Side-chain swaps in a nanobody against a DUF2442 protein

The target was a DUF2442 domain-containing protein from Segatella, possibly a single domain of it: MSVLDDYILFVEFDDGYKVLYDVKDEIKTLPSFRALVDVYGLFKQAQLDTSRTCAYWNDKIDLASDSIYEYGKAA

The starting binder was a 116-residue nanobody, numbered sequentially rather than by an antibody scheme: QVQLQESGGGLVQAGGSLRLSCVASGRILDDDILVWFRQAPGKERKFVAAIDDGVPMDAESVKGRFTISRDNAKNTVHLQMNSLKPEDTAVYYCHSHDHYTNENYWGKGTQVTVSS

Folding the sequences together gives this model.
């Protein structure tokens, strides 16, 4: 997983599927995601967990890998 | 010092085509994720198209109309824009992401204006 500017995640899945995901909609609609804008540097700290089941920022902010796969923009 | 420079913008009638180019200096783009963004006046900047390891990705709003490509010999990324619509009017930005250092680079943008 790569963390681009402008709140974009790039994710490559085990099957070779490549996805760009724009987190700005979640930032607008989910109150906990506001911290990604309000806390300097937090968005850039995104990590895949050891199980690789989500993009994780903290206990209140994660994004399931199934959601990224299903709703991301792909080739 | 890394610099990205866009070119190819301008005024075009709806249904027309433009080809944007972004050339890099100070960095070789071969292994980067390359992205075109656009920003219309008063709106947030949005992803348009990307290419990574030869695999293109497109935003739904431009699918089938825009094609991103990379010319490694010229250290350049292109955006072929066909069937242009007035809603495609925006400043288009070239963006490069280094997979290894996690660094991000931006061009200054090029204006595309599509008249009806």
């Amino acid at each position: 997983m790569s963390v681009l500017d402008d709140y974009i995640l790039f994710v490559e899945f085990d099957d070779g599927y490549k996805v760009l995901y724009d987190v700005k909609d979640e930032i607008k609609t989910l109150p906990s995601f506001r911290a990604l804008v309000d806390v300097y540097g937090l968005f850039k700290q995104a990590q895949l967990d050891t199980s690789r089941t989500c993009a994780y920022w903290n206990d209140k902010i994660d994004l399931a890998s199934d959601s990224i796969y299903e709703y991301g923009k792909a080739a | 010092q890394v610099q990205l420079q866009e070119s190819g913008g301008g005024l075009v009638q709806a249904g027309g085509s433009l080809r944007l180019s972004c050339v890099a200096s100070g960095r070789i783009l071969d292994d980067d994720i390359l992205v075109w963004f656009r920003q219309a006046p008063g709106k947030e900047r949005k992803f348009v198209a990307a290419i990574d390891d030869g695999v293109p990705m497109d935003a739904e709003s431009v699918k089938g109309r825009f094609t991103i490509s990379r010319d490694n010999a010229k250290n350049t990324v292109h955006l072929q824009m066909n069937s242009l619509k007035p809603e495609d009017t925006a400043v288009y930005y070239c963006h490069s992401h280094d997979h290894y250092t996690n660094e991000n680079y931006w061009g200054k943008g090029t204006q595309v204006t599509v008249s009806s």

The site combined a strand surface bearing the hydrophobic L4, I8, F10 and L20 with charged neighbors, including D5, D6 and K18, and the target's tail, K73 to A75. The nanobody met it with its binding loops (CDRs) and framework, whose E44 and R45 formed salt bridges with target K28 and D6. All structures and outcomes here are model predictions, and experiments might show otherwise. Each candidate was made from, and compared with, the best design so far, called the reference. Swapped positions always belong to the binder.

The first candidate changed I to K at position 33 in CDR1 and M to V at position 57 in CDR2. I33 had packed on target L4 and F10, and M57 on F10, K18, A74 and A75. The modelled interface deteriorated sharply, and no reliable pose emerged. Lysine may have brought charge into a hydrophobic patch, while valine may have lacked methionine's reach.

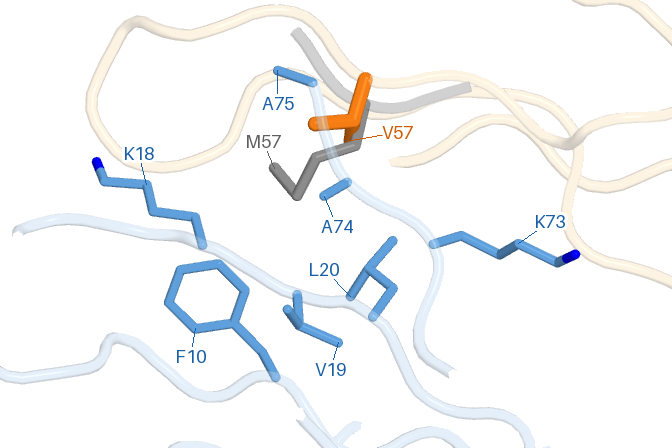
M to V at position 57, overlaid on the reference pose near target F10, K18 and A74, with the old side chain gray, the new one orange and target residues blue. Here and below, any dashes link polar atoms that lie close in one sampled model; the discussion ignores those that don't recur across predictions.

The next swaps were A to P at position 59 in CDR2 and H to Y at position 97 in CDR3. A59 had made no steady contact, whereas H97 lay against target S2 and L4. The calculation favored this candidate, and it became the reference. P59 packed on target K73, and Y97 kept histidine's partners. Binder P56 now rested on A75 with a backbone hydrogen bond, and N104 gained a bond to the backbone of D5. Proline may have steadied CDR2 beside the target's tail, though either swap could account for the gain.

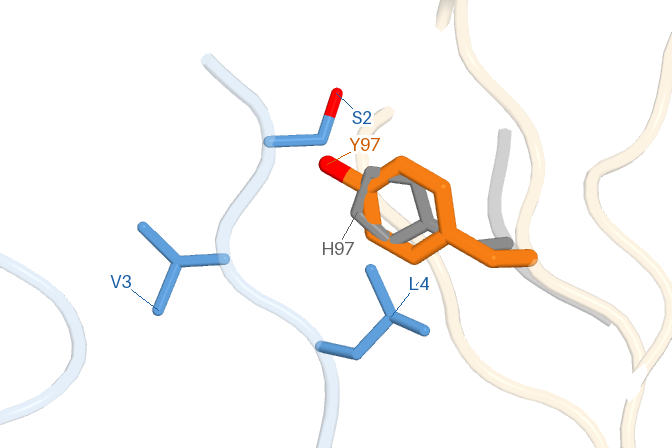
H to Y at position 97, with target S2, V3 and L4.

Another candidate combined I to W at position 33, over target L4 and F10, with P to T at position 56, the residue against A75. It was strongly disfavored by the calculation and had no dependable pose. Tryptophan, though hydrophobic, may have been too bulky, and threonine may have loosened a backbone that proline had restrained.

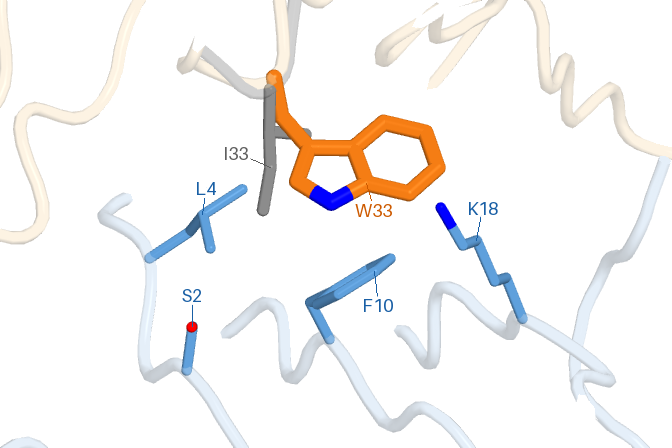
I to W at position 33, overlaid on the reference pose near target L4 and F10.

D to N at position 52 in CDR2 came with Y to F at position 97. D52 had packed on target F10 and held K18 through a salt bridge and a backbone hydrogen bond, while Y97 touched S2 and L4. Modest as these swaps were, the modelled interface deteriorated greatly, leaving the binder's placement uncertain. Asparagine lacks the charge for a salt bridge, a plausible cause, but the loss of tyrosine's hydroxyl could also have mattered.

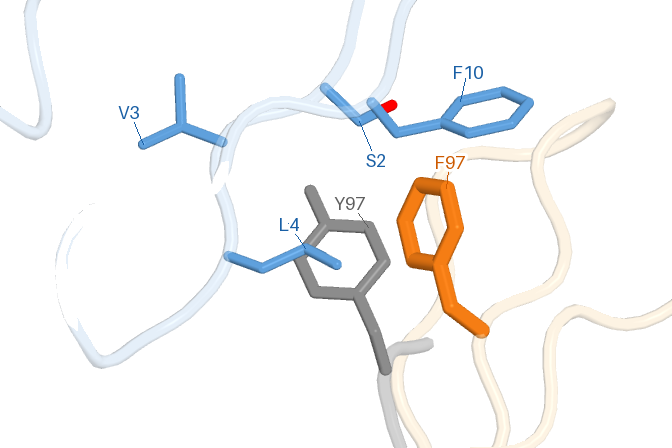
Y to F at position 97, with target S2, V3, L4 and F10.

Next came V to I at position 55 in CDR2 and N to R at position 104 in CDR3. V55 had packed on target K18. N104 had touched L4 and D5, hydrogen-bonding to both the side chain and backbone of D5. The calculation strongly disfavored the pair and gave no credible pose. Arginine complements aspartate in charge, but was perhaps too long to reproduce asparagine's bonds, and isoleucine may have crowded K18.

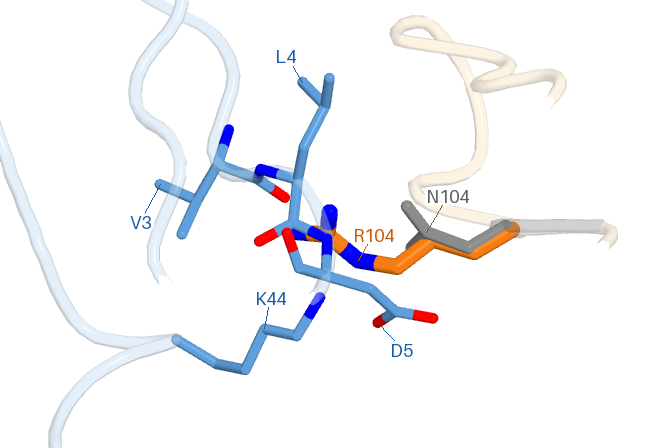
N to R at position 104, overlaid on the reference pose near target L4 and D5.

In CDR3, H to F at position 95 accompanied N to W at position 104. H95 had rested on target L4, and N104 had bonded to D5. A large deterioration of the modelled interface followed, without a trustworthy pose. Big rings in place of polar groups probably suited this acidic edge poorly.

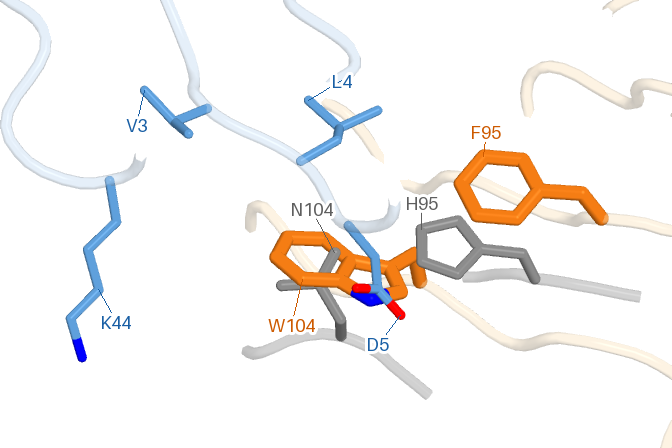
H to F at position 95 and N to W at position 104, with target L4 and D5.

The following candidate carried D to M at position 58 in CDR2 and H to Q at position 99 in CDR3. D58 had only grazed target K73 and A74, and H99 packed on F10 in the reference. The modelled interface improved, and both swaps were carried forward. M58 formed a backbone-to-backbone hydrogen bond with A74, while Q99 merely brushed S2 and F10. Binder K63 now bonded to the backbone of A74 and A75, and Y97 reached V3, although N104 lost its packing on L4. Since the new bonds involved the tail's backbone, a better-seated loop seemed a likelier explanation than packing by methionine itself.

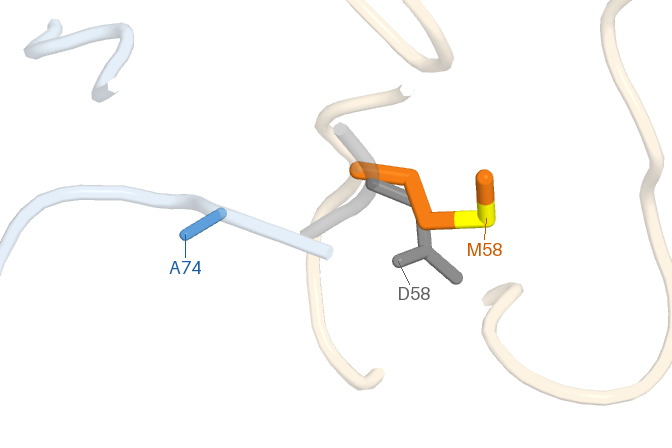
D to M at position 58, with target A74.

V to K at position 55 was then paired with Y to K at position 97. The valine had lain on target K18, and the tyrosine across S2, V3 and L4. This pair was heavily disfavored by the calculation, with no convincing pose. One lysine may have repelled K18, and the other offered charge where a ring had covered uncharged residues.

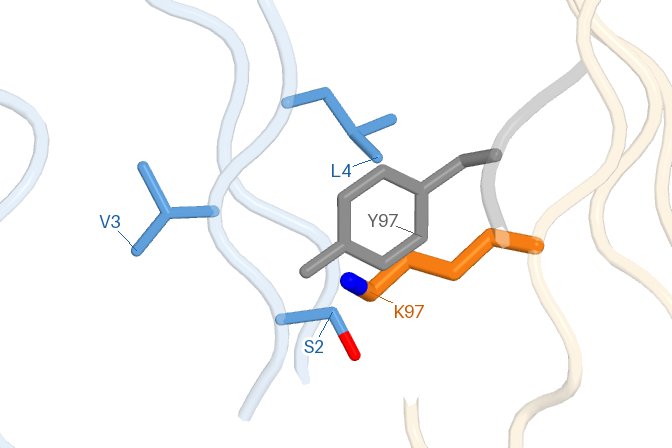
Y to K at position 97, with target S2, V3 and L4.

P to A at position 59 restored the starting residue, alongside Y to E at position 97. P59 had touched target K73, and Y97 the stretch from S2 to L4. The modelled interface deteriorated markedly, and the pose was unresolved. Alanine had been compatible with a pose in the starting design, so suspicion fell more on placing a carboxylate against V3 and L4.

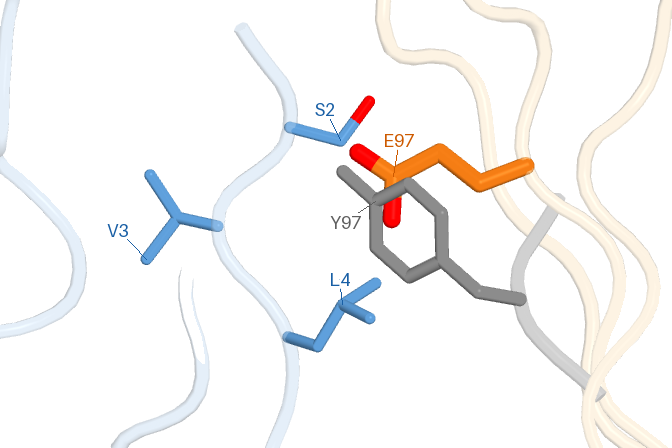
Y to E at position 97, with target S2, V3 and L4.

The same positions, with the same partners, next received P to L at position 59 and Y to G at position 97. The calculation disfavored the candidate by a wide margin. The binder adopted a different pose, with L59 faintly touching target S2, V3 and L4, and G97 brushing A75. Each position had moved to the other's end of the site, suggesting that the replaced residues had helped to set the orientation.

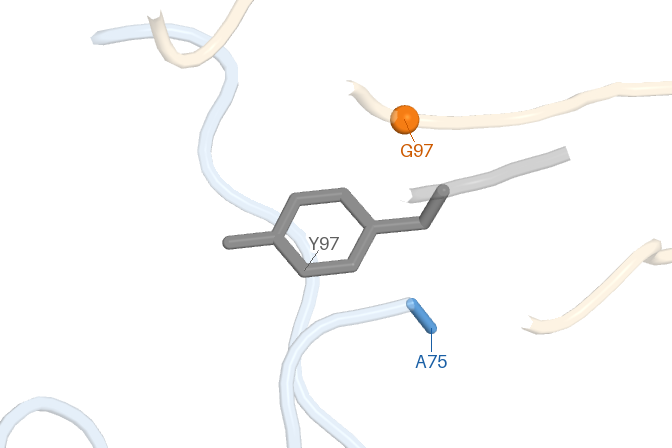
Y to G at position 97, with target A75 and the reference binder overlaid on the new pose.

Two neighboring swaps followed in CDR2, D to E at position 52 and D to E at position 53. D52 had packed on target F10 and paired with K18, close to the like-charged E12, whereas D53 had scarcely reached K18. Favored by the calculation, this candidate became the reference. E52 lost the backbone hydrogen bond and remained near E12, but kept the packing and salt bridge. E53 formed its own salt bridge with K18, and binder M57 gained packing on L20. Glutamate's extra methylene probably supplied reach while preserving charge.

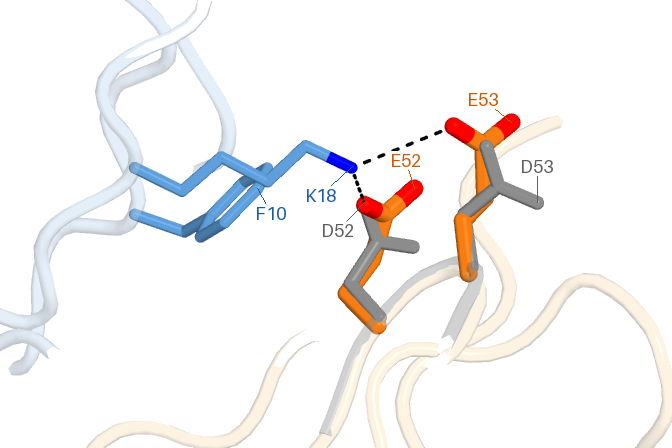
D to E at positions 52 and 53, with target F10 and K18.

P to N at position 56 was tried with N to S at position 104, replacing residues that had hydrogen-bonded to target A75 and D5, respectively. The modelled interface deteriorated severely, and no pose could be trusted. Serine may have been too short to bond to D5 as asparagine had, while losing proline may have relaxed CDR2.

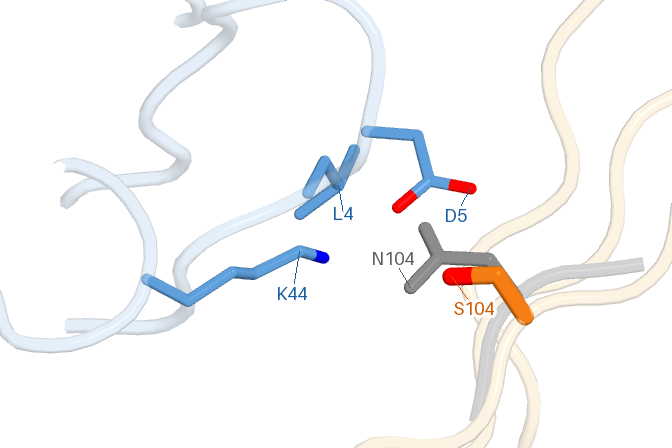
N to S at position 104, with target L4 and D5.

Another pairing was V to W at position 55, against target K18, and N to H at position 104, against D5. The calculation strongly disfavored it and settled on no clear pose. Tryptophan may have crowded the salt bridges around K18. Histidine can donate hydrogen bonds, but perhaps not with the geometry of asparagine's amide.

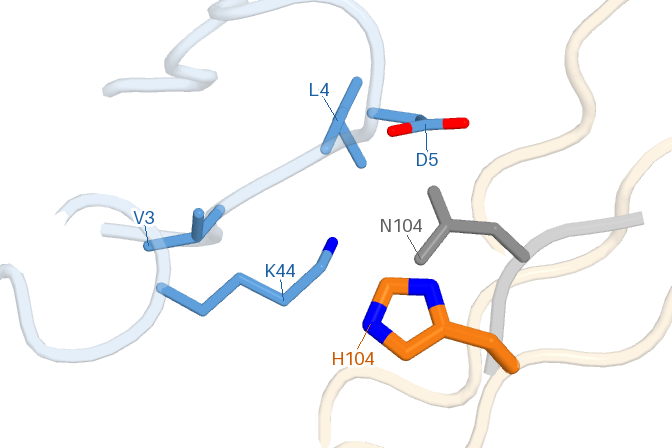
N to H at position 104, with target V3, L4 and D5.

E to T at position 52 went with Y to L at position 97. E52 had engaged target F10 and K18, and Y97 had covered S2 to L4. Here the modelled interface deteriorated steeply, with the pose left in doubt. Threonine, like asparagine earlier, removed the charge facing K18, and leucine may have been a poor substitute for a flat ring.

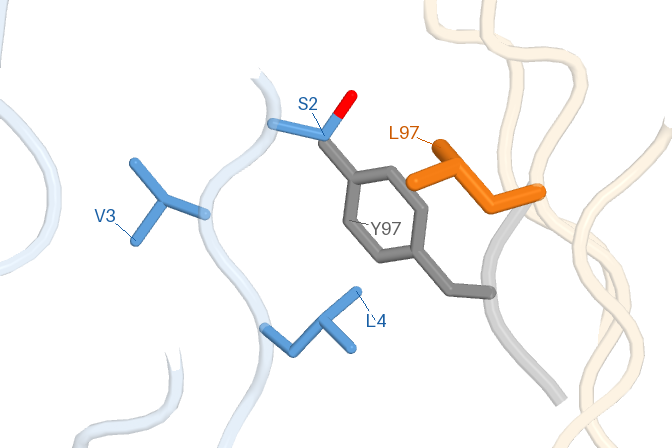
Y to L at position 97, with target S2, V3 and L4.

The next candidate joined I to Y at position 33 with H to M at position 95. Both original residues had packed on target L4, and I33 also on F10. It was greatly disfavored by the calculation and lacked a reliable pose. As with tryptophan, a ring at position 33 may not have fitted, although the swap at position 95 could have been equally responsible.

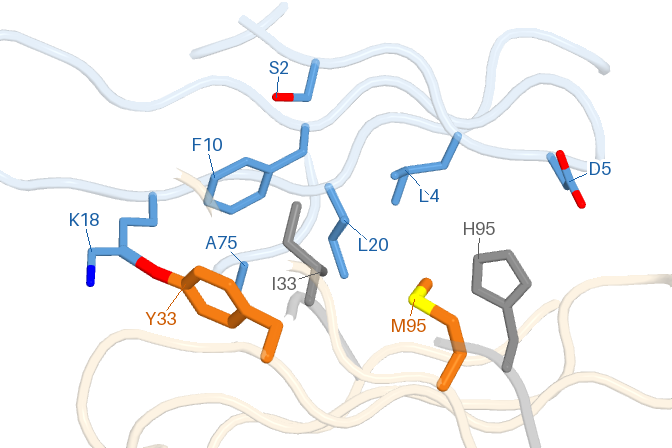
I to Y at position 33 and H to M at position 95, with target L4, D5 and F10.

P to I at position 56, beside target A75, was combined with Y to E at position 97, over S2 to L4. The modelled interface suffered a large deterioration, and no firm placement emerged. Isoleucine kept proline's hydrophobicity without its backbone restraint, but its effect could not be separated from glutamate's.

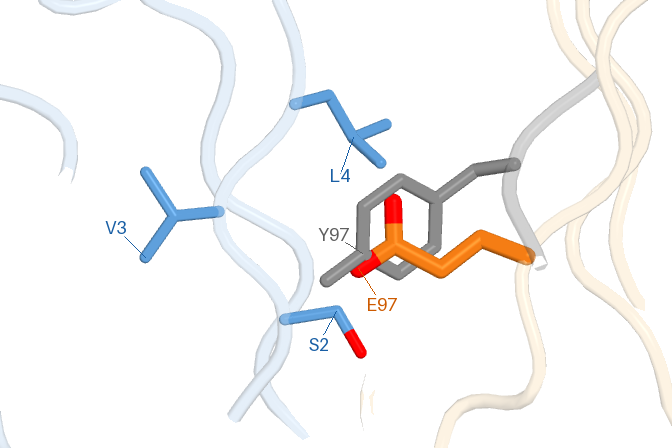
Y to E at position 97, with target S2, V3 and L4.

P to A at position 59 then appeared with N to H at position 104, at the contacts with target K73 and D5. The calculation heavily disfavored the combination, which had no dependable pose. Weakening the hold on both the tail and D5 was a possible reason.

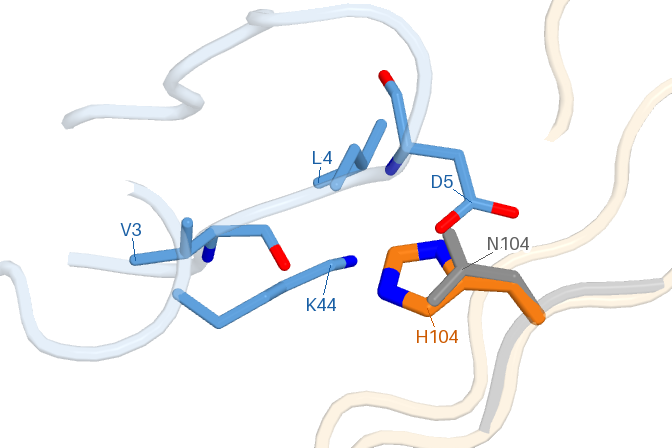
N to H at position 104, overlaid on the reference pose near target L4 and D5.

Y to E at position 97 was also paired with N to S at position 104, replacing the ring on target S2 to L4 and the amide bonded to D5. The modelled interface deteriorated sharply. The pose shifted, E97 only skimmed its former partners, and S104 held no steady contact. Binder I33 left L4, and F37 moved from D6 and I8 to D5. New salt bridges, from binder R45 to D5 and K46 to D6, apparently could not compensate for the lost CDR3 contacts.

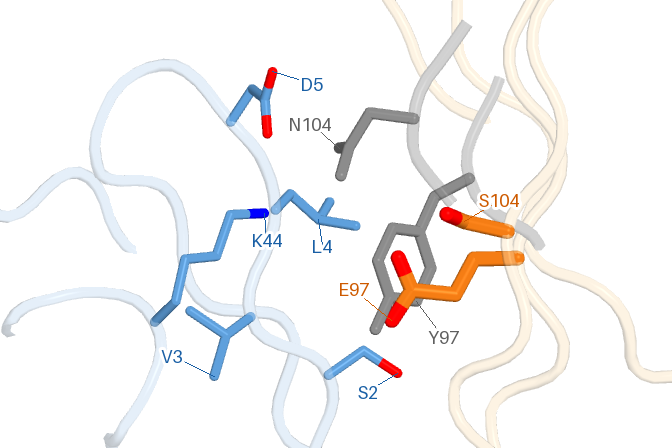
Y to E at position 97 and N to S at position 104, with target S2, V3, L4 and D5.

The best design overall carried D to E at positions 52 and 53, D to M at position 58, A to P at position 59, H to Y at position 97 and H to Q at position 99. The calculation favored it greatly over the start, though its predicted interface was only moderately confident.

Its sequence was: QVQLQESGGGLVQAGGSLRLSCVASGRILDDDILVWFRQAPGKERKFVAAIEEGVPMMPESVKGRFTISRDNAKNTVHLQMNSLKPEDTAVYYCHSYDQYTNENYWGKGTQVTVSS

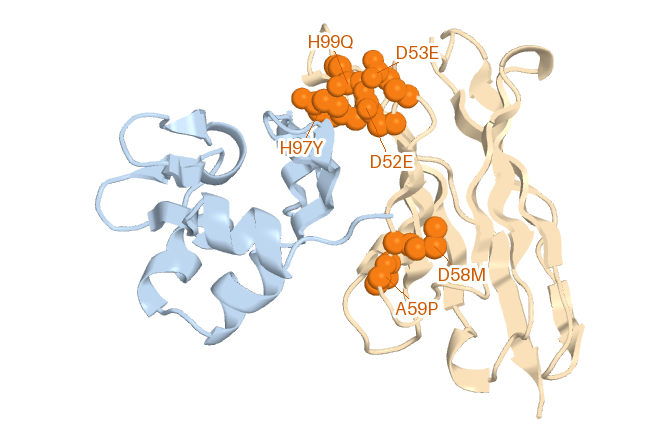
The final complex, with the target pale blue, the binder pale orange and side chains that differ from the start as orange spheres.

Because the swaps came in pairs, preferences at single positions remained inferences. Over the target's hydrophobic strands, the predictions favored isoleucine at binder position 33, methionine at 57, histidine at 95 and tyrosine at 97. Around target K18, they favored glutamates at 52 and 53 with a small valine at 55. Target D5 appeared to suit asparagine's compact amide at 104, and the tail was best met by prolines at 56 and 59, backbone bonding from M58, and K63. Framework F37, E44, R45, F47 and W106 also carried the modelled interface but were never varied. The predictions argued against charge or large rings at 33, neutral residues at 52, larger side chains at 55, charged or non-aromatic residues at 97, and replacing either proline or N104.